Client: A helical tyrosine stands out at this site on a G domain-containing protein from Alicyclobacillaceae.

The target sequence is: MKRSLVIGNANVGKTLFCLRFAYYMGLRQVRMFVERTDGKSEERFLTIDEAKKLLSSPQAHHTRDLQTIVLDVPRGKSSRQLLLTDTTGLTEGIHPDANIRQAMAQTLEALTGAQVILHVVDAAKLGSESGGTGKSHAWKPVDEQLAEYSQGNGGYLILANKMDLPGAKAGYQQLVKRFSKHRVFPVSALYGDGFREVKQYVWRFA

The starting minibinder, 71 residues long, is: MRRRRDRRPTRREVEEFLRKIEDLLDNPEEINRPVLFEFLREFAEFMSNREIRRNARKYLAEFLDVAARVR

Predicted complex (target, then binder):
Amino acid sequence: MKRSLVIGNANVGKTLFCLRFAYYMGLRQVRMFVERTDGKSEERFLTIDEAKKLLSSPQAHHTRDLQTIVLDVPRGKSSRQLLLTDTTGLTEGIHPDANIRQAMAQTLEALTGAQVILHVVDAAKLGSESGGTGKSHAWKPVDEQLAEYSQGNGGYLILANKMDLPGAKAGYQQLVKRFSKHRVFPVSALYGDGFREVKQYVWRFA
Amino acid sequence: MRRRRDRRPTRREVEEFLRKIEDLLDNPEEINRPVLFEFLREFAEFMSNREIRRNARKYLAEFLDVAARVR
């Protein structure tokens, strides 16, 4: 089955984007698979509102296995999968702890199995940050590694999210300078702006 | 970039890729960041194959374990 992967750091709005984009494409109920690093999975059926509340919770269970959320999005007589994961299992370099390497392997499995990678970035935070000698909190080393990997394979799109907020235009322009306008789509997950263009991109790979 | 169509690897290509995986696991000193990225890109091309997909997490975890010992 063909898959599109929504991926990003915490608090970039990737969850809201994923659910609203799925709704935009026709999804009305969420079938969620919680995939553990030990290979076990659990299936849950939620409304979109229930999924938003569950996934937006400020839960501090850092011992939880990587959650891959699978959304079956209809396309005529067939369906596509929209996957949501975060970058928690991806660290700079190869981690010395074997359990963390197992979580990394799970994330790499999702990455290598996806036909389209939708990399969500907080453009408002990026545009509001000083670009001096410090590292950006909106664009971390893991974002750099993801971009480096993804430019060689299949479909890859950076979603400059939170375009409804001050600073986002500057952040969007920084990303366009680095990656070109063809790689960077401005979106607002809150208001649903830019979803048509993302849908057109994703459907090219169907 | 848009692929014209998904190409499934041939049986010979899959066997060659499996041998490449074994060679990398047997020669961990050759693993660095460029080799890792090339491996992952090639791995993605073989994910349409059922055997590779079924064992994907195993192969990726083993590769990471071997690479961790070299660093």
């Amino acid at each position: 089955m063909k898959r599109s992967l929504v991926i990003g750091n915490a608090n970039v709005g990737k969850t809201l984007f994923c659910l609203r984009f799925a709704y935009y494409m026709g999804l009305r109920q969420v079938r969620m698979f919680v995939e553990r690093t030990d290979g076990k999975s659990e299936e849950r059926f939620l409304t979109i509102d229930e999924a938003k509340k569950l996934l937006s919770s400020p839960q501090a269970h850092h011992t939880r296995d990587l959650q891959t959320i699978v959304l079956d999005v209809p396309r005529g007589k067939s369906s596509r999968q929209l996957l949501l994961t975060d970058t928690t299992g991806l660290t700079e370099g190869i981690h010395p702890d074997a359990n963390i390497r197992q979580a990394m392997a799970q994330t790499l499995e999702a990455l290598t199995g996806a036909q389209v990678i939708l990399h969500v970035v907080d453009a408002a935070k990026l545009g509001s940050e000083s670009g001096g000698t410090g590292k950006s909190h909106a664009w971390k080393p893991v974002d750099e590694q993801l971009a480096e990997y993804s430019q060689g394979n299949g479909g890859y799109l950076i979603l400059a999210n939170k375009m409804d907020l001050p600073g986002a235009k500057a952040g969007y322009q920084q990303l366009v300078k680095r990656f070109s306008k063809h790689r960077v789509f401005p979106v607002s997950a809150l208001y649903g702006d830019g979803f048509r263009e993302v849908k057109q991109y994703v459907w090219r790979f169907a | 970039m848009r692929r014209r169509r998904d190409r499934r690897p041939t049986r010979r290509e899959v066997e060659e890729f499996l041998r490449k995986i074994e060679d990398l696991l047997d020669n961990p000193e050759e693993i660095n960041r460029p080799v890792l990225f090339e491996f992952l890109r090639e791995f993605a091309e073989f994910m349409s194959n059922r055997e590779i997909r079924r064992n994907a997490r195993k192969y990726l975890a083993e590769f990471l374990d071997v690479a961790a010992r070299v660093r």

Consultant: That is the target's Tyr149, which meets binder helix 2, while binder helix 3 lies along the target helix running through Arg101 and Thr112. All structures and outcomes here are computed from modelled interfaces, not measured.

Client: Call the best design so far the parent. What does R33M/R41D/R71Q do to the starting binder?

Consultant: Predicted affinity increases greatly, and this becomes the parent. In a shifted pose, Met33 packs against the target's Gly93 and Met104, whereas Arg33 only grazes its Gln145. Gln71 picks up target Ile94, and Asp41 keeps target Tyr149 but gives up arginine's hydrogen bond to the Glu148 backbone. Added packing may explain the gain, though no mutation is isolated.

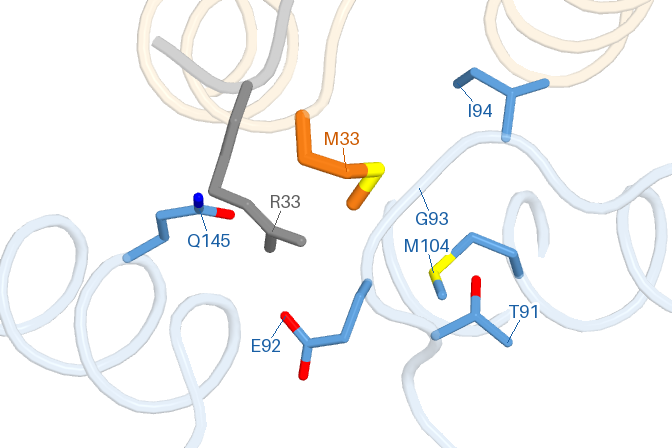
R33M near target Gly93, Met104 and Gln145, with the old binder overlaid on the new pose, the old side chain gray, the new orange and target residues blue. Each close-up shows one of several predicted models, with close polar atoms joined by dashes; the description keeps to bonds found in a majority of the models.

Client: And P34W/A68G?

Consultant: It scores far below the parent. Trp34 merely keeps proline's contact with target Gln145, while Gly68 loses most of alanine's packing on target Arg101. Glycine may also loosen helix 3.

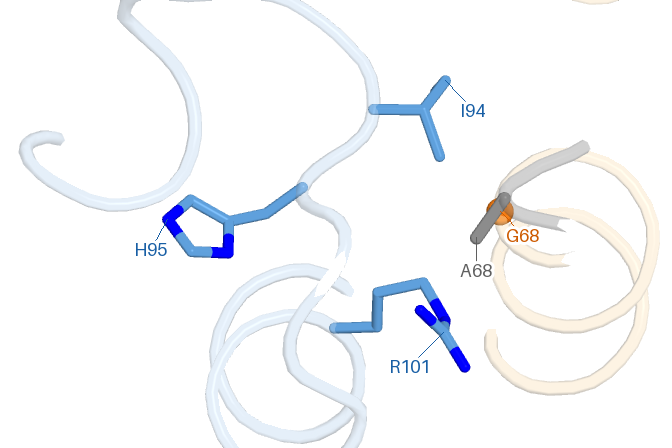
A68G beside target Ile94, His95 and Arg101.

Client: What about M33N/A68W?

Consultant: Predicted affinity decreases sharply. Trp68 adds the target's Ile94 and Pro96 to its Arg101 contact, but Asn33 loses methionine's packing, and binder Phe37 leaves target Gln145 and Leu146. The helix 2 losses seem to outweigh the gains.

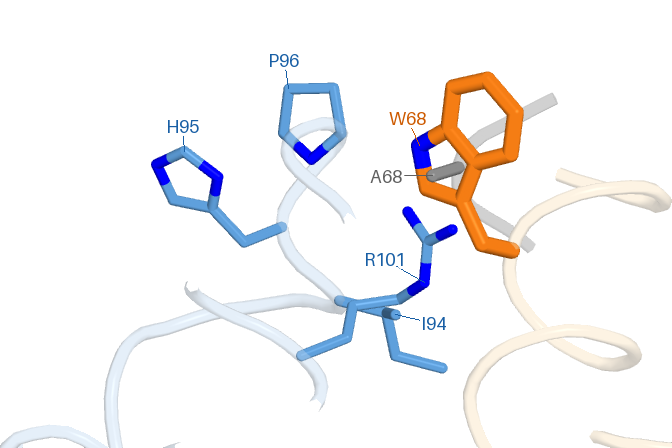
A68W with target Ile94, Pro96 and Arg101.

Client: How does A61D/A68L fare?

Consultant: It is expected to reduce affinity greatly. The parent's Ala61 skims target Gln102 and Ala105, and its Ala68 rests on target Arg101. Larger residues may fit poorly, but the variant has no reliable pose to show why.

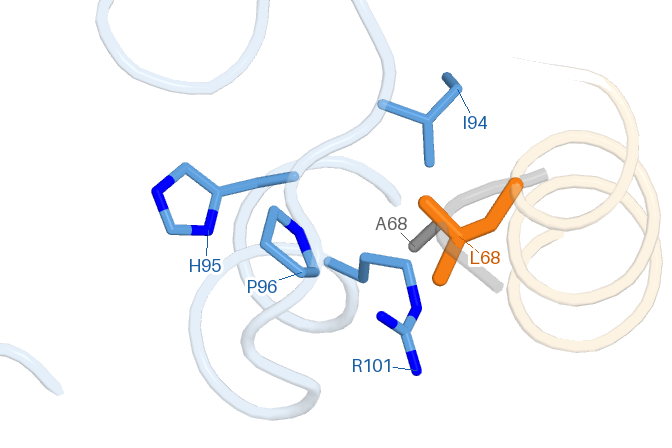
A68L near target Ile94, Pro96 and Arg101.

Client: What follows from R2Y/F37M/R57E?

Consultant: Predicted affinity decreases. Phe37 reaches the target's Leu108, Leu111, Val142, Gln145, Leu146 and Tyr149, of which Met37 retains only Gln145 and Tyr149. Glu57 trades salt bridges with target Glu35 and Glu109 for hydrogen bonds to Gln102 and Gln106, and Tyr2 finds no steady partner. Thinner packing and lost charge pairing are both plausible causes.

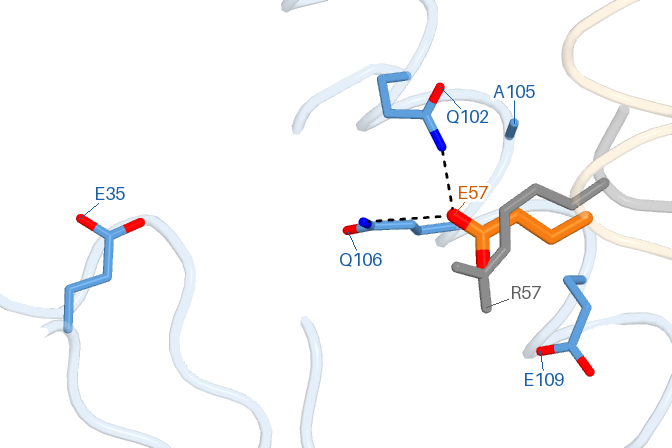
R57E among target Glu35, Gln102, Gln106 and Glu109.

Client: And the trial with L40Q/D41L/R53Y?

Consultant: It scores well below the parent, a large drop, and its placement is uncertain. The parent's Leu40 sits against target Leu108, Leu111, Thr112 and Tyr149, a mostly nonpolar patch that probably suits glutamine poorly. Asp41 and Arg53 have less contact to lose, but their replacements may contribute.

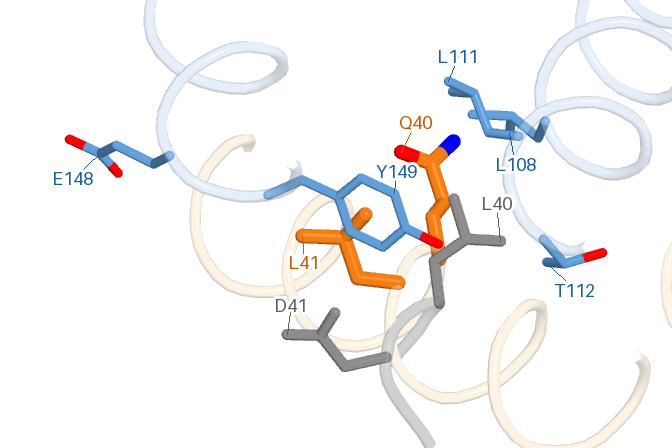
L40Q/D41L overlaid on the parent's pose, by target Leu108, Thr112 and Tyr149.

Client: What does M1L/R57E/A61P do?

Consultant: Predicted affinity decreases steeply. Without a dependable pose, I can only infer that Glu57 sacrifices arginine's salt bridges and Pro61 disrupts helix 3. The parent's Met1 hardly meets the target.

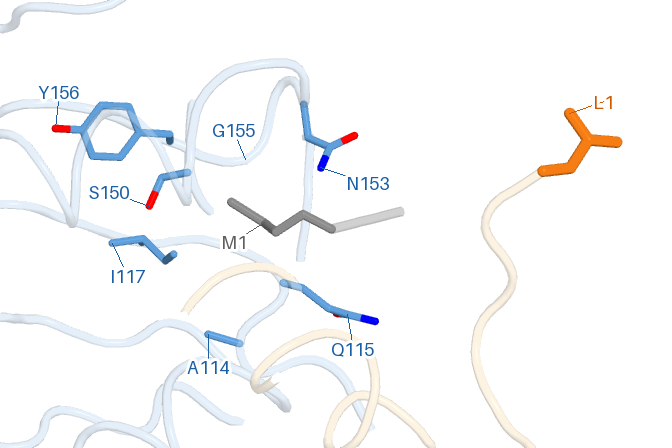
M1L overlaid on the parent's pose, near target Gln115, Asn153 and Gly155.

Client: How about L40M/M47S/A61V?

Consultant: This scores far below the parent. Of leucine's partners, Met40 keeps only target Thr112, which Ser47 lets go. Val61 gains packing on target Gln102, apparently too little to compensate.

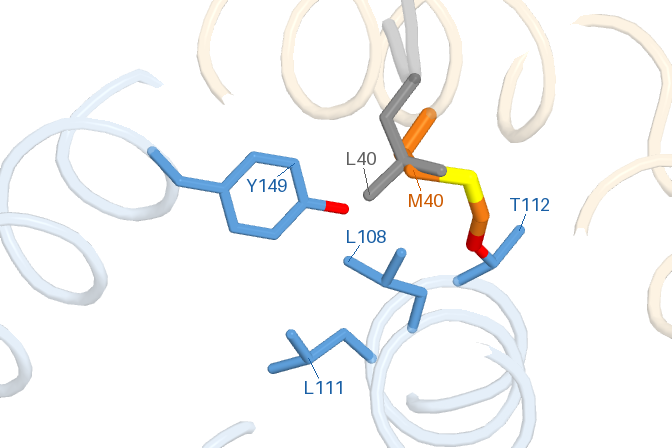
L40M facing target Leu108, Leu111, Thr112 and Tyr149.

Client: And A44V/Q71E?

Consultant: The pair is expected to reduce affinity. Val44 touches target Thr112 just as alanine does, but Glu71 mostly loses glutamine's contact with target Ile94. A charge may be unwelcome beside that nonpolar side chain.

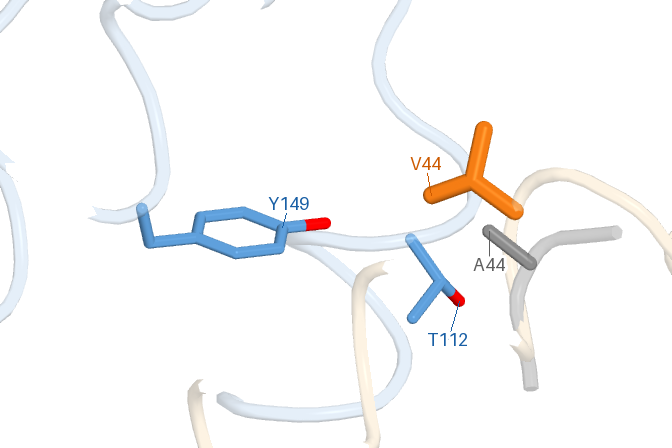
A44V next to target Thr112 and Tyr149.

Client: What happens with M33L/D41R/M47Q?

Consultant: Predicted affinity is about unchanged, so the parent stays. Leu33 swaps methionine's partners for the target's Leu90, Val142 and Gln145. Gln47 replaces packing on target Thr112 with a hydrogen bond to its backbone, and Arg41 only brushes target Glu148 and Tyr149. Gains and losses may cancel.

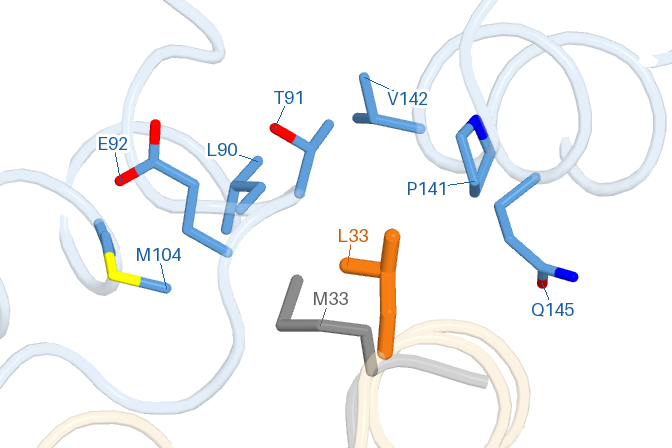
M33L amid target Leu90, Met104, Val142 and Gln145.

Client: Where does L60M/L64W/A68E land?

Consultant: It scores far below the parent, with no trustworthy pose. The parent's Leu60 covers target Ala105, Leu108 and Glu109, and its Leu64 covers Arg101, Met104 and Ala105. Tryptophan may crowd that helix face, though any of these mutations could be responsible.

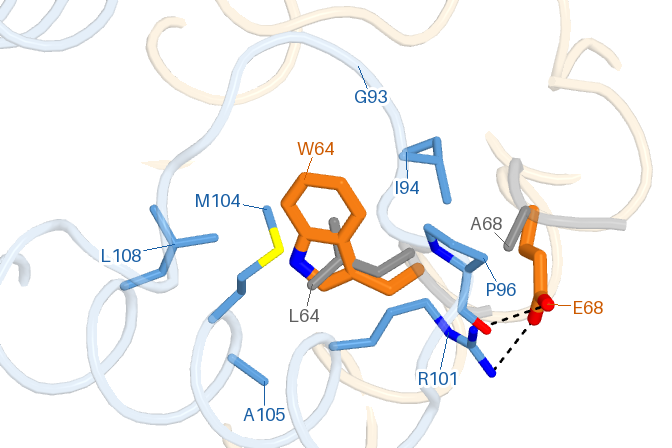
L64W/A68E with target Ile94, Arg101, Met104 and Ala105.

Client: What about P34A/R57P?

Consultant: Predicted affinity decreases greatly. Pro57 still touches target Glu109 but forms no salt bridges and probably distorts helix 3. Ala34 loses proline's contact with target Gln145.

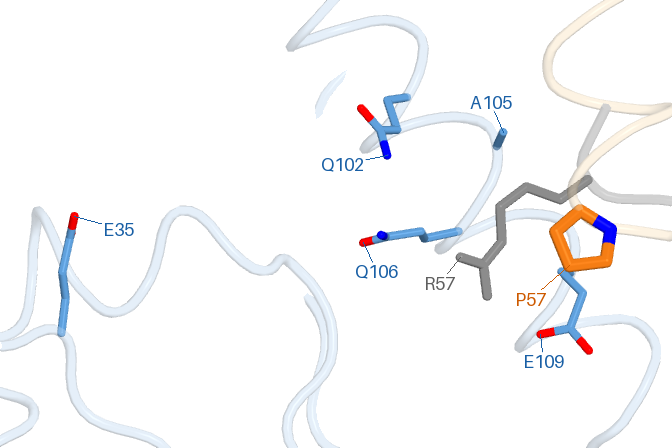
R57P near target Glu35, Gln106 and Glu109.

Client: And F37I/A44L/L64I?

Consultant: That is expected to reduce affinity sharply. The binder cannot be placed with confidence, so contacts offer no explanation. All three positions stay hydrophobic, suggesting that shape matters too, and isoleucine's branching generally suits helices less than leucine's.

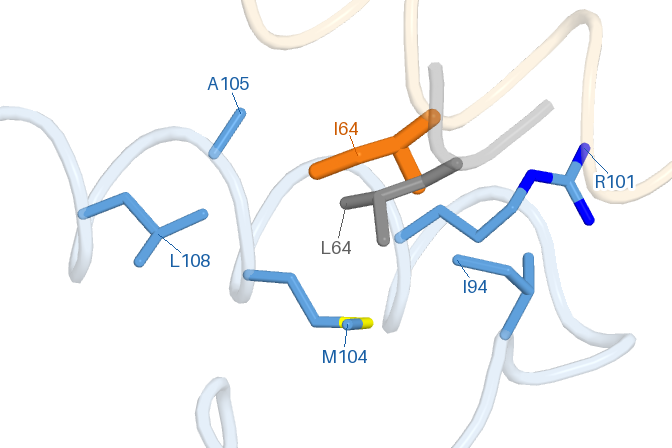
L64I beside target Ile94, Arg101, Met104 and Ala105.

Client: How does M1T/R2Q/M33E compare?

Consultant: It scores far below the parent. Thr1 gains a hydrogen bond to the target's Gly152 backbone, but Gln2 and Glu33 have no lasting contacts. The pose shifts, separating binder Phe37 from target Leu146. As with Asn33, a polar residue seems unable to replace methionine's packing.

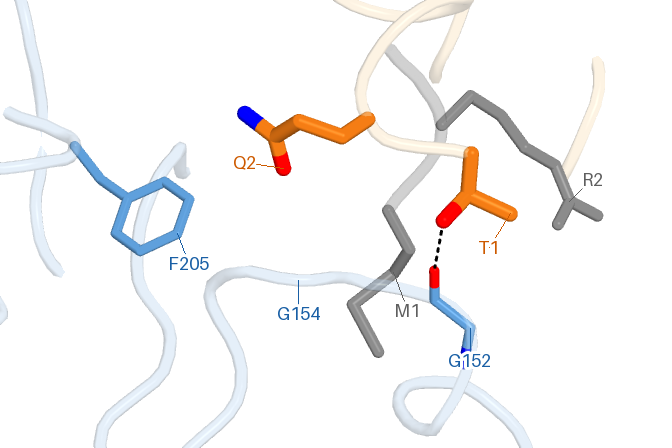
M1T/R2Q near target Gly152, Gly154 and Phe205, with the old binder overlaid on the new pose.

Client: What does F43Y/L64M do?

Consultant: It scores above the parent and takes its place. Tyr43 packs against target Thr112, which phenylalanine only grazes. Met64 keeps leucine's partners and adds target Ile94, perhaps through its longer, flexible chain. Elsewhere, binder Arg2 gains a hydrogen bond to the target's Tyr149 backbone, while binder Arg57 loses its bridge to target Glu35. Neither mutation can be credited alone.

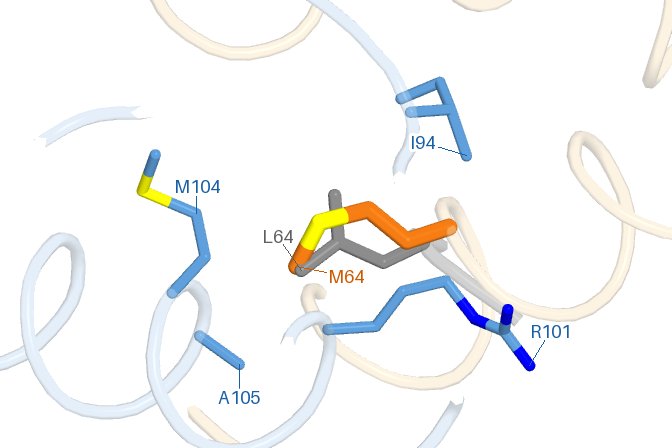
L64M with target Ile94, Arg101, Met104 and Ala105.

Client: And M1Q/M64R/A68L?

Consultant: Predicted affinity decreases greatly, and no credible pose emerges. Arg64 would put a positive charge where methionine packs beside target Arg101, which may repel it. Leu68 could crowd the same residue, and Gln1 replaces a methionine resting on target Gln115.

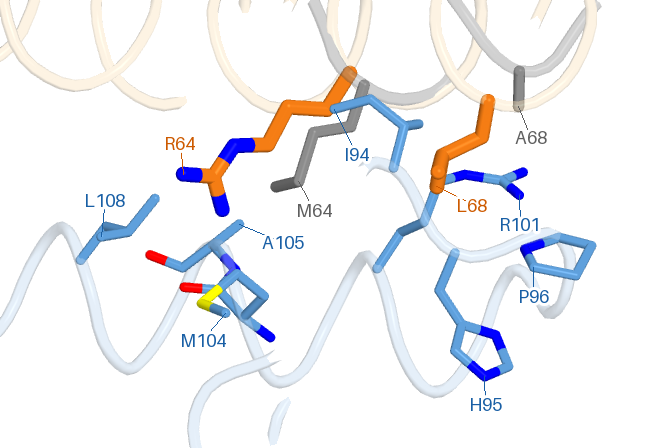
M64R/A68L overlaid on the parent's pose, by target Ile94, Arg101 and Met104.

Client: Which design is best overall?

Consultant: The one carrying R33M/R41D/F43Y/L64M/R71Q, which scores far above the start and has a confidently predicted interface.

Its sequence is: MRRRRDRRPTRREVEEFLRKIEDLLDNPEEINMPVLFEFLDEYAEFMSNREIRRNARKYLAEFMDVAARVQ

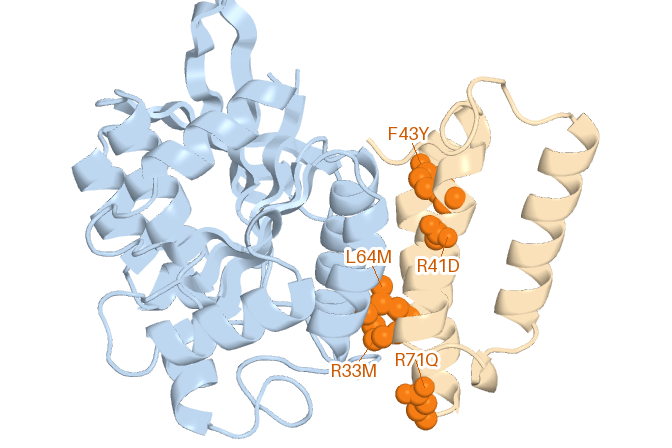
The final complex, with the target pale blue, the binder pale orange and side chains that differ from the start as orange spheres.

Client: So what does this target want from a binder?

Consultant: The predictions favor well-fitted nonpolar side chains on two helices, though grouped mutations make each preference an inference. On binder helix 2, aromatic Phe37 and aliphatic Leu40 cover the target's Leu108 and Tyr149, Tyr43 meets its Thr112, and position 33 suits methionine or leucine. On helix 3, Leu60 and flexible Met64 pack around target Ala105, small Ala68 fits against target Arg101, and neutral Gln71 lies on target Ile94. Binder Arg57 and Asp65 supply opposite charges for target Glu109 and Arg101. The predictions argue against polar residues at binder positions 33 and 40, an acid at 57, tryptophan or arginine at 64, replacing Phe37 or Ala68, and proline within helix 3.